Editing a minibinder against an Immunity protein 35 domain-containing protein

The starting design is a 70-residue minibinder set against an Immunity protein 35 domain-containing protein from Mycobacteriaceae. Every structure and outcome here is a computed prediction, and no affinity has been measured.

Target sequence: MSVSQELKEWAELAGYSLTTDSIDNPADIFWNQGGEIRFFLREVADGWVNVTCSDRLQPEYFYFAGRTIEIVERFFFGWFGNTMRSNRGMPPLDTPISTEQLAAGYQVAPRQVNGVDRYVLIDPDGAIAAVASGGSISAASDLVPLSIYLHVPPTEIVRSFTNETGEPLFSVLD

Starting design: RRVAEVFRRRFPNPEQMLKILAHYRERYPAQFANVEDFDDDELEDLVLFLKREFRYDPETGEYVRRGWFR

The binder's Y24, Y28, F32, F38, L46 and F49 gather around the target's I97 and I137. Binder D45 hydrogen-bonds to the target backbone from G135 to S138, R27 pairs with target D94, and R65 rests against target P92 and L173. Each variant is built on the best design so far, called the reference, and compared with it. Edits always name binder residues.

The first variant is Y28H+R52Q. Y28, in a loop, lies against target I97 and hydrogen-bonds to D94, while R52, in helix 4, bonds to target S141 and pairs with D142. The variant is predicted to bind more weakly. The pose shifts, H28 keeps I97 but bonds to S98, and Q52 only grazes D142. The lost salt bridge or the smaller ring could be responsible.

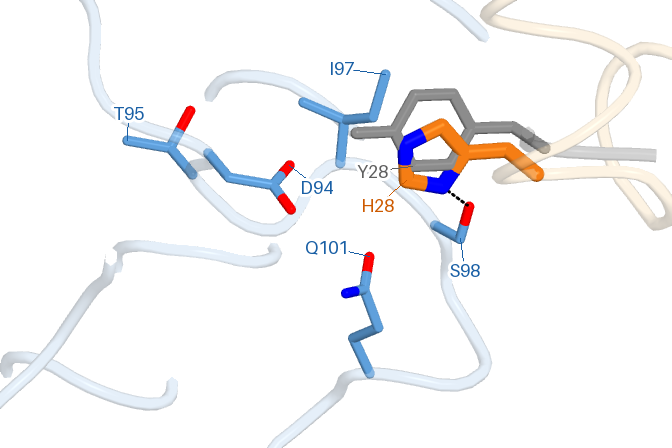
Y28H near target D94, I97 and S98, with the old side chain gray, the new one orange and target residues blue. These views use one predicted model apiece and draw its polar contacts as dashes; only those that persist from model to model count as bonds in the text.

F32V changes a helix 3 ring that touches target I97 and I137. The edit is predicted to be harmful. Valine hardly reaches I137, and binder Q31 loses its bond to the target's S98 backbone. The short side chain probably leaves this hydrophobic patch underfilled.

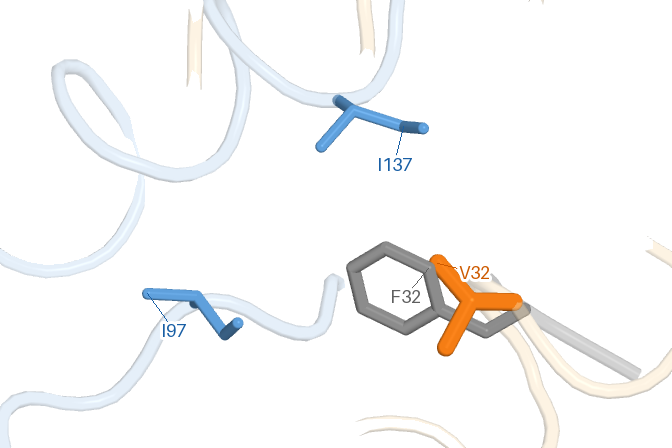
F32V beside target I97 and I137.

Y28S+A30P replaces the tyrosine at target D94 and I97, along with a helix 3 alanine touching target E100. By the model, this variant is less likely to bind. The pose moves, S28 just brushes I97 and S98, and P30 stays against E100. Losing the ring is a plausible cause, though proline may also disturb the helix.

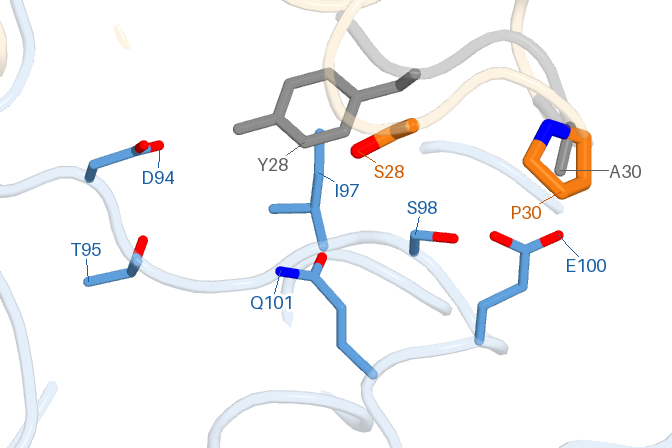
Y28S+A30P with target D94, I97, S98 and E100.

A30N+F49H alters the same alanine at target E100 and a helix 4 ring lying across target I97, I137 and S141. Weaker binding is predicted. N30 gains a hydrogen bond to E100, but H49 retains only I137, and binder Y28 and Q31 lose hydrogen bonds. A polar ring may suit the isoleucines poorly, although neither edit is tested alone.

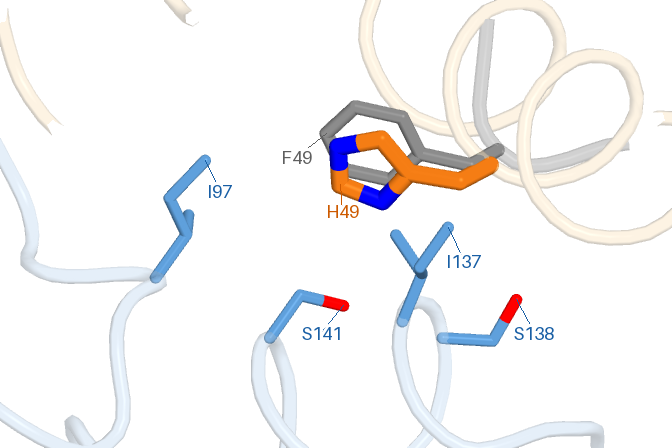
F49H among target I97, I137 and S141.

W68G removes a loop tryptophan with no lasting target contact. The edit is predicted to be harmless, and the reference stands. The G68 backbone bonds to target W79 and T83, while binder A30 leaves target E100 and Q31 loses its S98 backbone bond. The large ring appears dispensable.

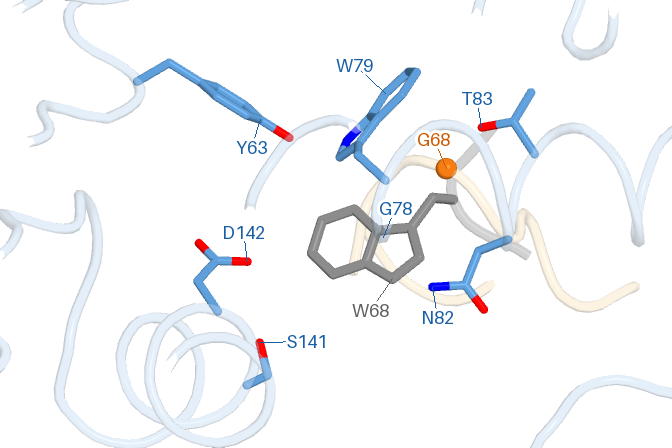
W68G near target W79, N82 and T83.

Y28E+R66K changes the tyrosine at target D94 and I97 and a loop arginine that skims target S86. The pair is predicted to be severely damaging. The model cannot place the binder reliably, so there are no new contacts to read. Glutamate might both repel D94 and cover I97 badly.

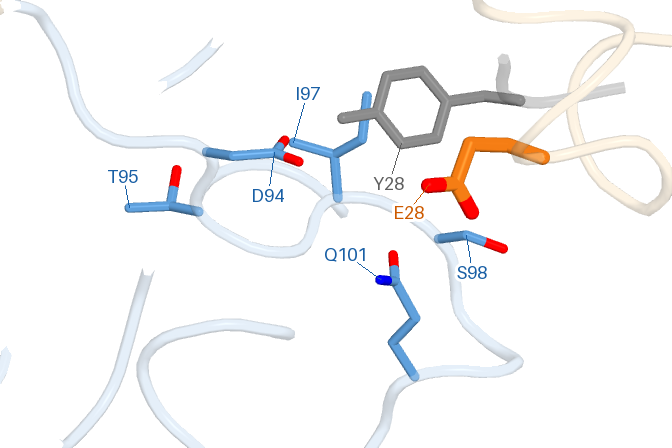
Y28E with target D94, I97 and S98.

R66K alone edits that arginine at the edge of target S86. It is predicted to be tolerated, with no gain. Lysine lightly touches S86 and P92. This points to Y28E as the main problem in the previous pair. Binder Y28 also loses its bond to target D94 here, suggesting that this bond is not essential.

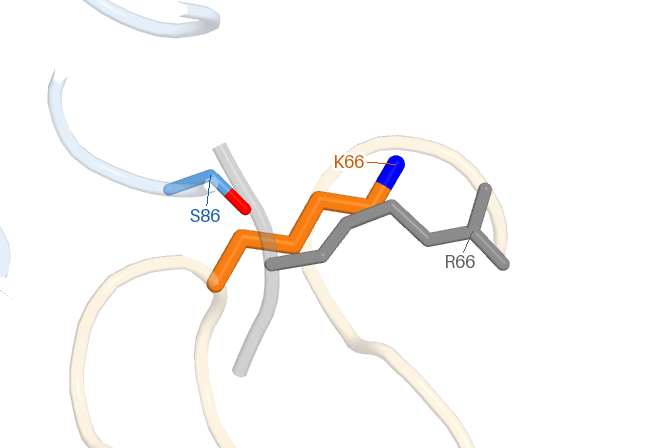
R66K beside target S86.

F49K+F69L replaces the ring on target I97, I137 and S141 and a loop residue that grazes target N87. The model rates this variant less likely to bind. K49 touches I137 and S138 and bonds to S141 but gives up I97, while L69 makes only faint contacts. New salt bridges, from binder R55 to target E36 and binder R66 to target D55, do not compensate. As with histidine, poorer cover of I97 may be the cost.

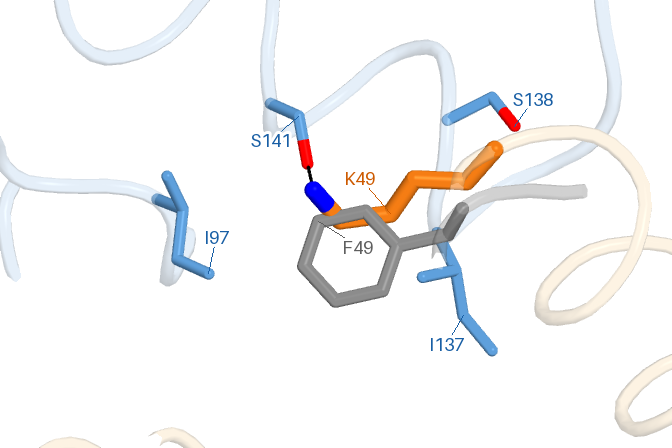
F49K with target I97, I137, S138 and S141.

L46F+R70E edits a helix 4 leucine against target I137 and the terminal arginine, which has no stable contact. Together they are predicted to be harmful. F46 still meets I137 and E70 brushes target N87, but binder Q31 loses its bonds to the target backbone. Crowding at 46 or the charge reversal at 70 could explain it.

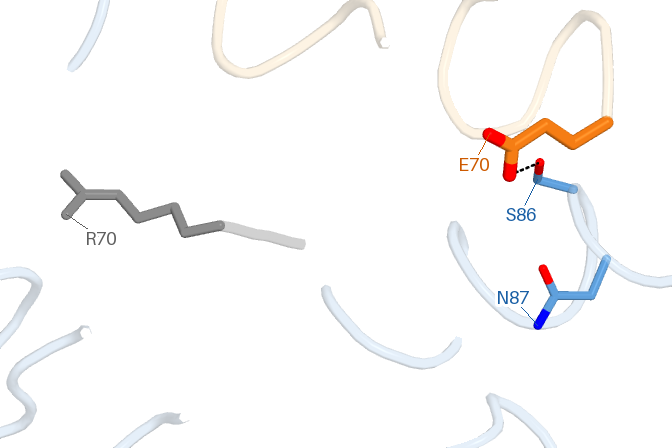
R70E near target S86 and N87, with the old binder laid onto the new pose.

In Q31R+R65S, the helix 3 glutamine starts out bonded to the backbone of target I97 and S98, and the strand arginine rests on target P92 and L173. Predicted binding is about unchanged, so neither edit is kept. In a shifted pose, R31 bonds to target S136 and touches I137, while S65 keeps P92 and bonds through its backbone to S86. Binder L46 leaves I137. The gains and losses seem to balance.

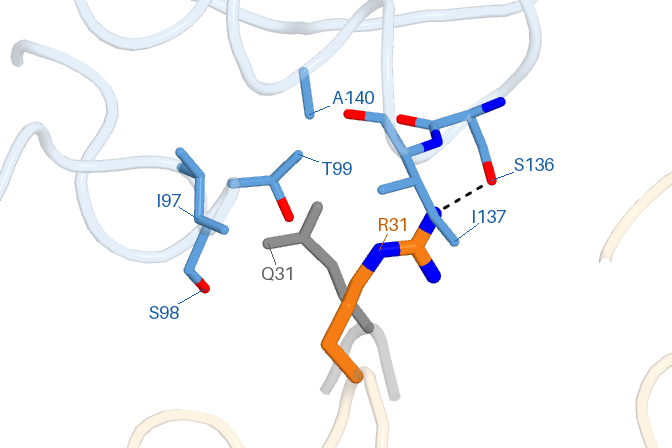
Q31R with target I97, S98, S136 and I137.

F69M changes the loop residue just touching target N87. The swap is predicted to be harmless but brings no benefit. Methionine only skims target G89, consistent with a peripheral position.

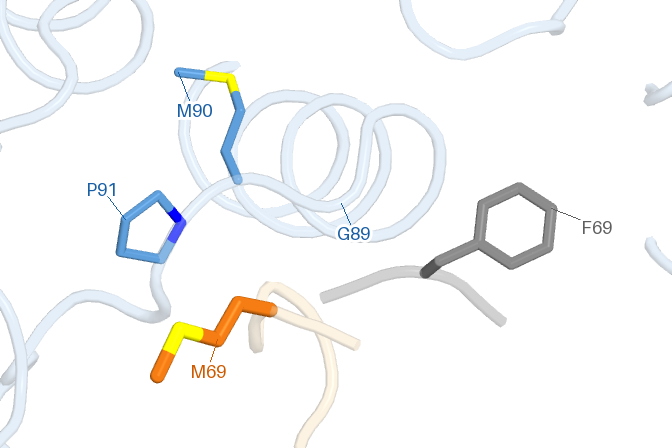
F69M near target G89, M90 and P91, with the old binder laid onto the new pose.

L46W+G67L enlarges the leucine on target I137 and a loop glycine whose backbone bonds to target S86. The variant is far less likely to bind, by the model. No dependable pose emerges. Tryptophan may overfill the space at I137, or leucine may obstruct the loop's approach to S86.

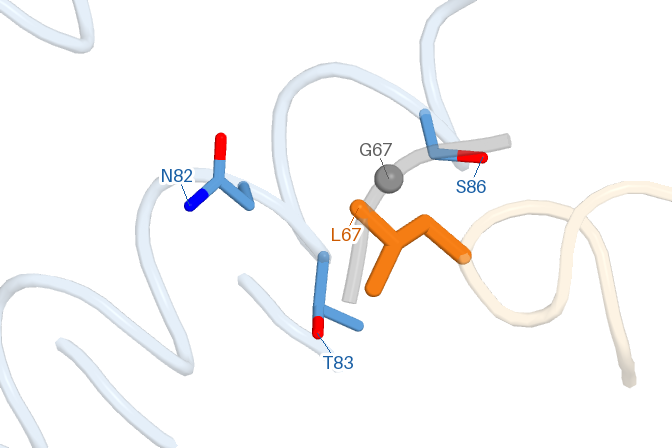
G67L beside target N82, T83 and S86.

E53R+W68N edits a helix 4 glutamate and the loop tryptophan, neither in steady contact with the target. This variant is predicted to bind more tightly and becomes the reference. R53 lightly touches target T95, I97 and S141, and N68 brushes T83 and S86. Binder R70 gains a salt bridge to target D55, while the Y28 bond to target D94, the A30 contact with E100 and the Q31 bond to the S98 backbone disappear. The loop may settle better, or added positive charge may suit nearby acidic residues, but neither edit can take the credit alone.

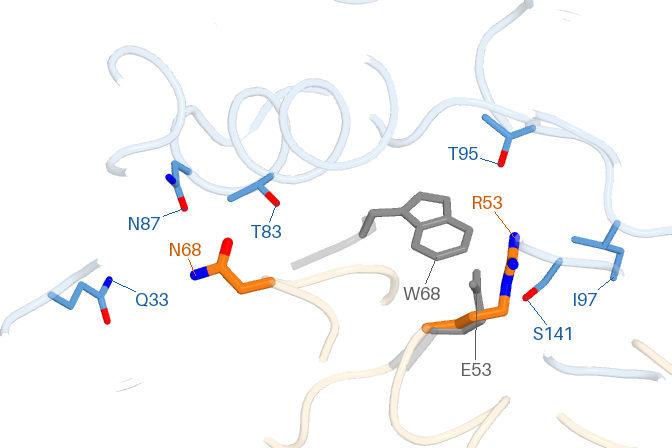
E53R+W68N with target T83, T95, I97 and S141, the old binder laid onto the new pose.

R52V, made on this new reference, removes the arginine paired with target D142. The edit is predicted to be damaging. Valine makes no lasting contact, so the lost salt bridge is a likely reason, and valine also favors a helix less.

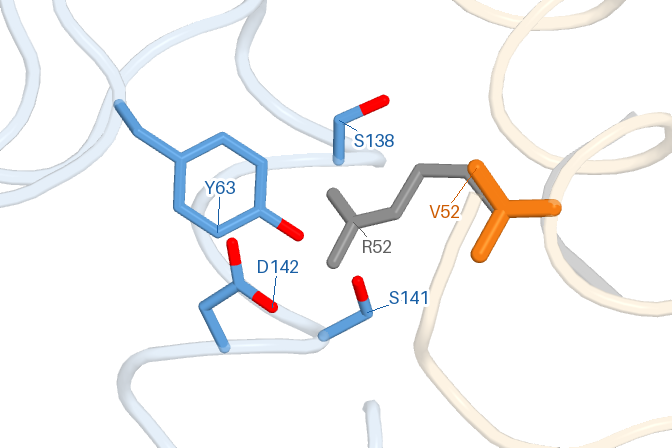
R52V near target S138, S141 and D142.

Y28W enlarges the ring that now lies against target I97 and S98. The model finds it tolerated, no better than tyrosine, which stays. Tryptophan keeps both contacts and reaches target Q101, while binder Q31 loses its bond to the I97 backbone. A large aromatic face seems to matter more than the hydroxyl.

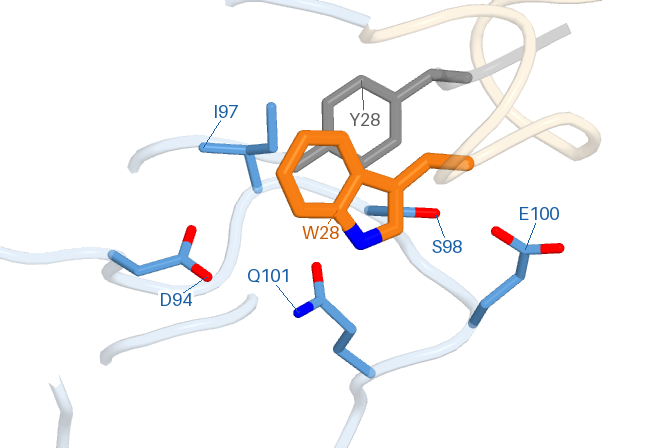
Y28W with target I97, S98 and Q101.

F32E puts an acid in place of the ring on target I137. Much weaker binding is predicted, and the model finds no trustworthy placement. Burying a charge against isoleucine is probably costlier than merely shrinking the side chain to valine.

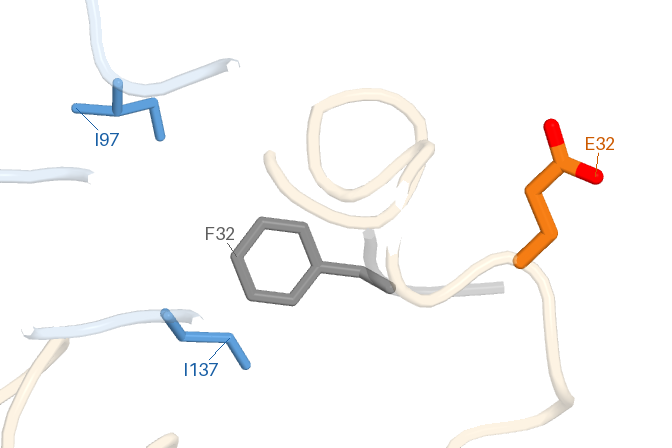
F32E near target I97 and I137, with the variant laid onto the earlier design's pose.

R66V shortens the loop arginine that grazes target S86 and P92. The edit is predicted to be advantageous and joins the reference. Valine only brushes S86, so the contacts do not explain the gain. A branched side chain might steady the loop in a way that lysine does not.

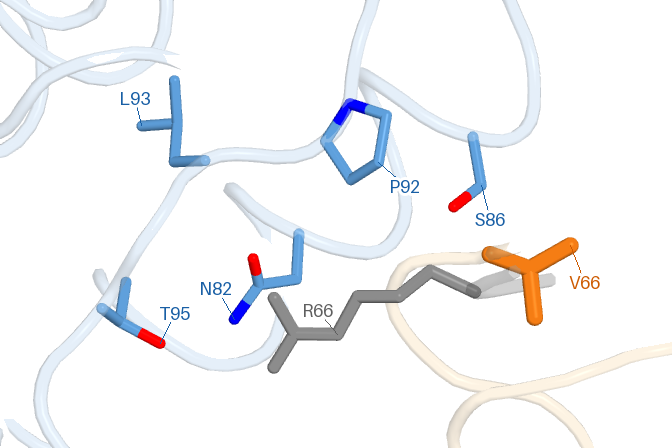
R66V near target N82, S86 and P92.

Y28E+R52T replaces the ring on target I97 and S98 and the arginine, which in this reference only skims target S138. The pair is predicted to be very harmful. E28 still touches I97 but loses S98, and T52 has no steady partner. The result echoes the earlier Y28E variant, though the edit at 52 may contribute.

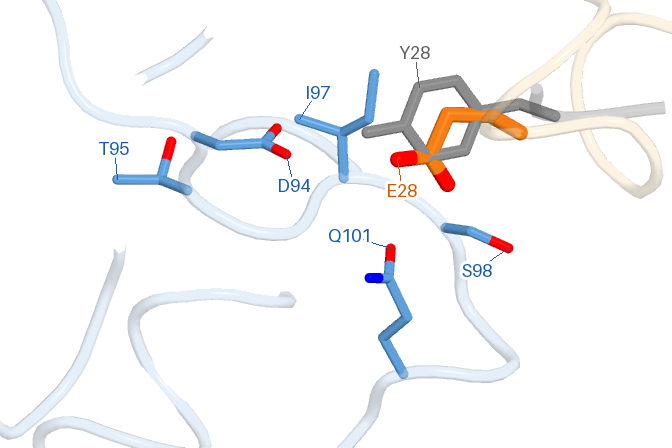
Y28E beside target D94, I97 and S98.

The best design overall carries E53R+R66V+W68N and is far more likely to bind than the start, by the model. In its confidently predicted interface, binder N68 rests against target W79 and N82. Binder R70 lies on target I37 and C53, pairs with target D55 and bonds to target Y61.

Final design: RRVAEVFRRRFPNPEQMLKILAHYRERYPAQFANVEDFDDDELEDLVLFLKRRFRYDPETGEYVRVGNFR

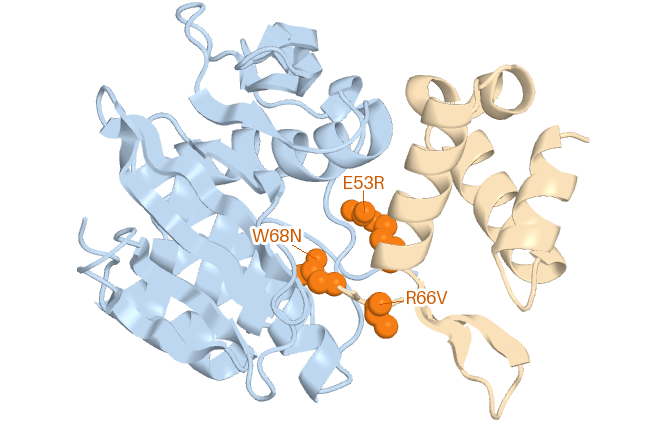
The whole final complex, with the target pale blue, the binder pale orange and side chains that differ from the start as orange spheres.

The predictions favor a hydrophobic cover over target I97 and I137, with tyrosine or tryptophan at binder position 28, phenylalanine at 32 and 49, and leucine at 46. The evidence at 46 and 49 comes only from paired edits. Binder Y24 and F38 complete the cover, D45 bonds to the target's G135 to S138 stretch, and R27 pairs with target D94, but these are never varied.

Around that core, the model prefers arginine at 52, the combination of R53 and N68, and valine at 66, with G67 and R70 retained to meet target S86 and D55. Position 69 looks permissive. The predictions argue against small or polar replacements for the core rings, especially acids at 28 or 32, and suggest caution with extra bulk at 46 or 67.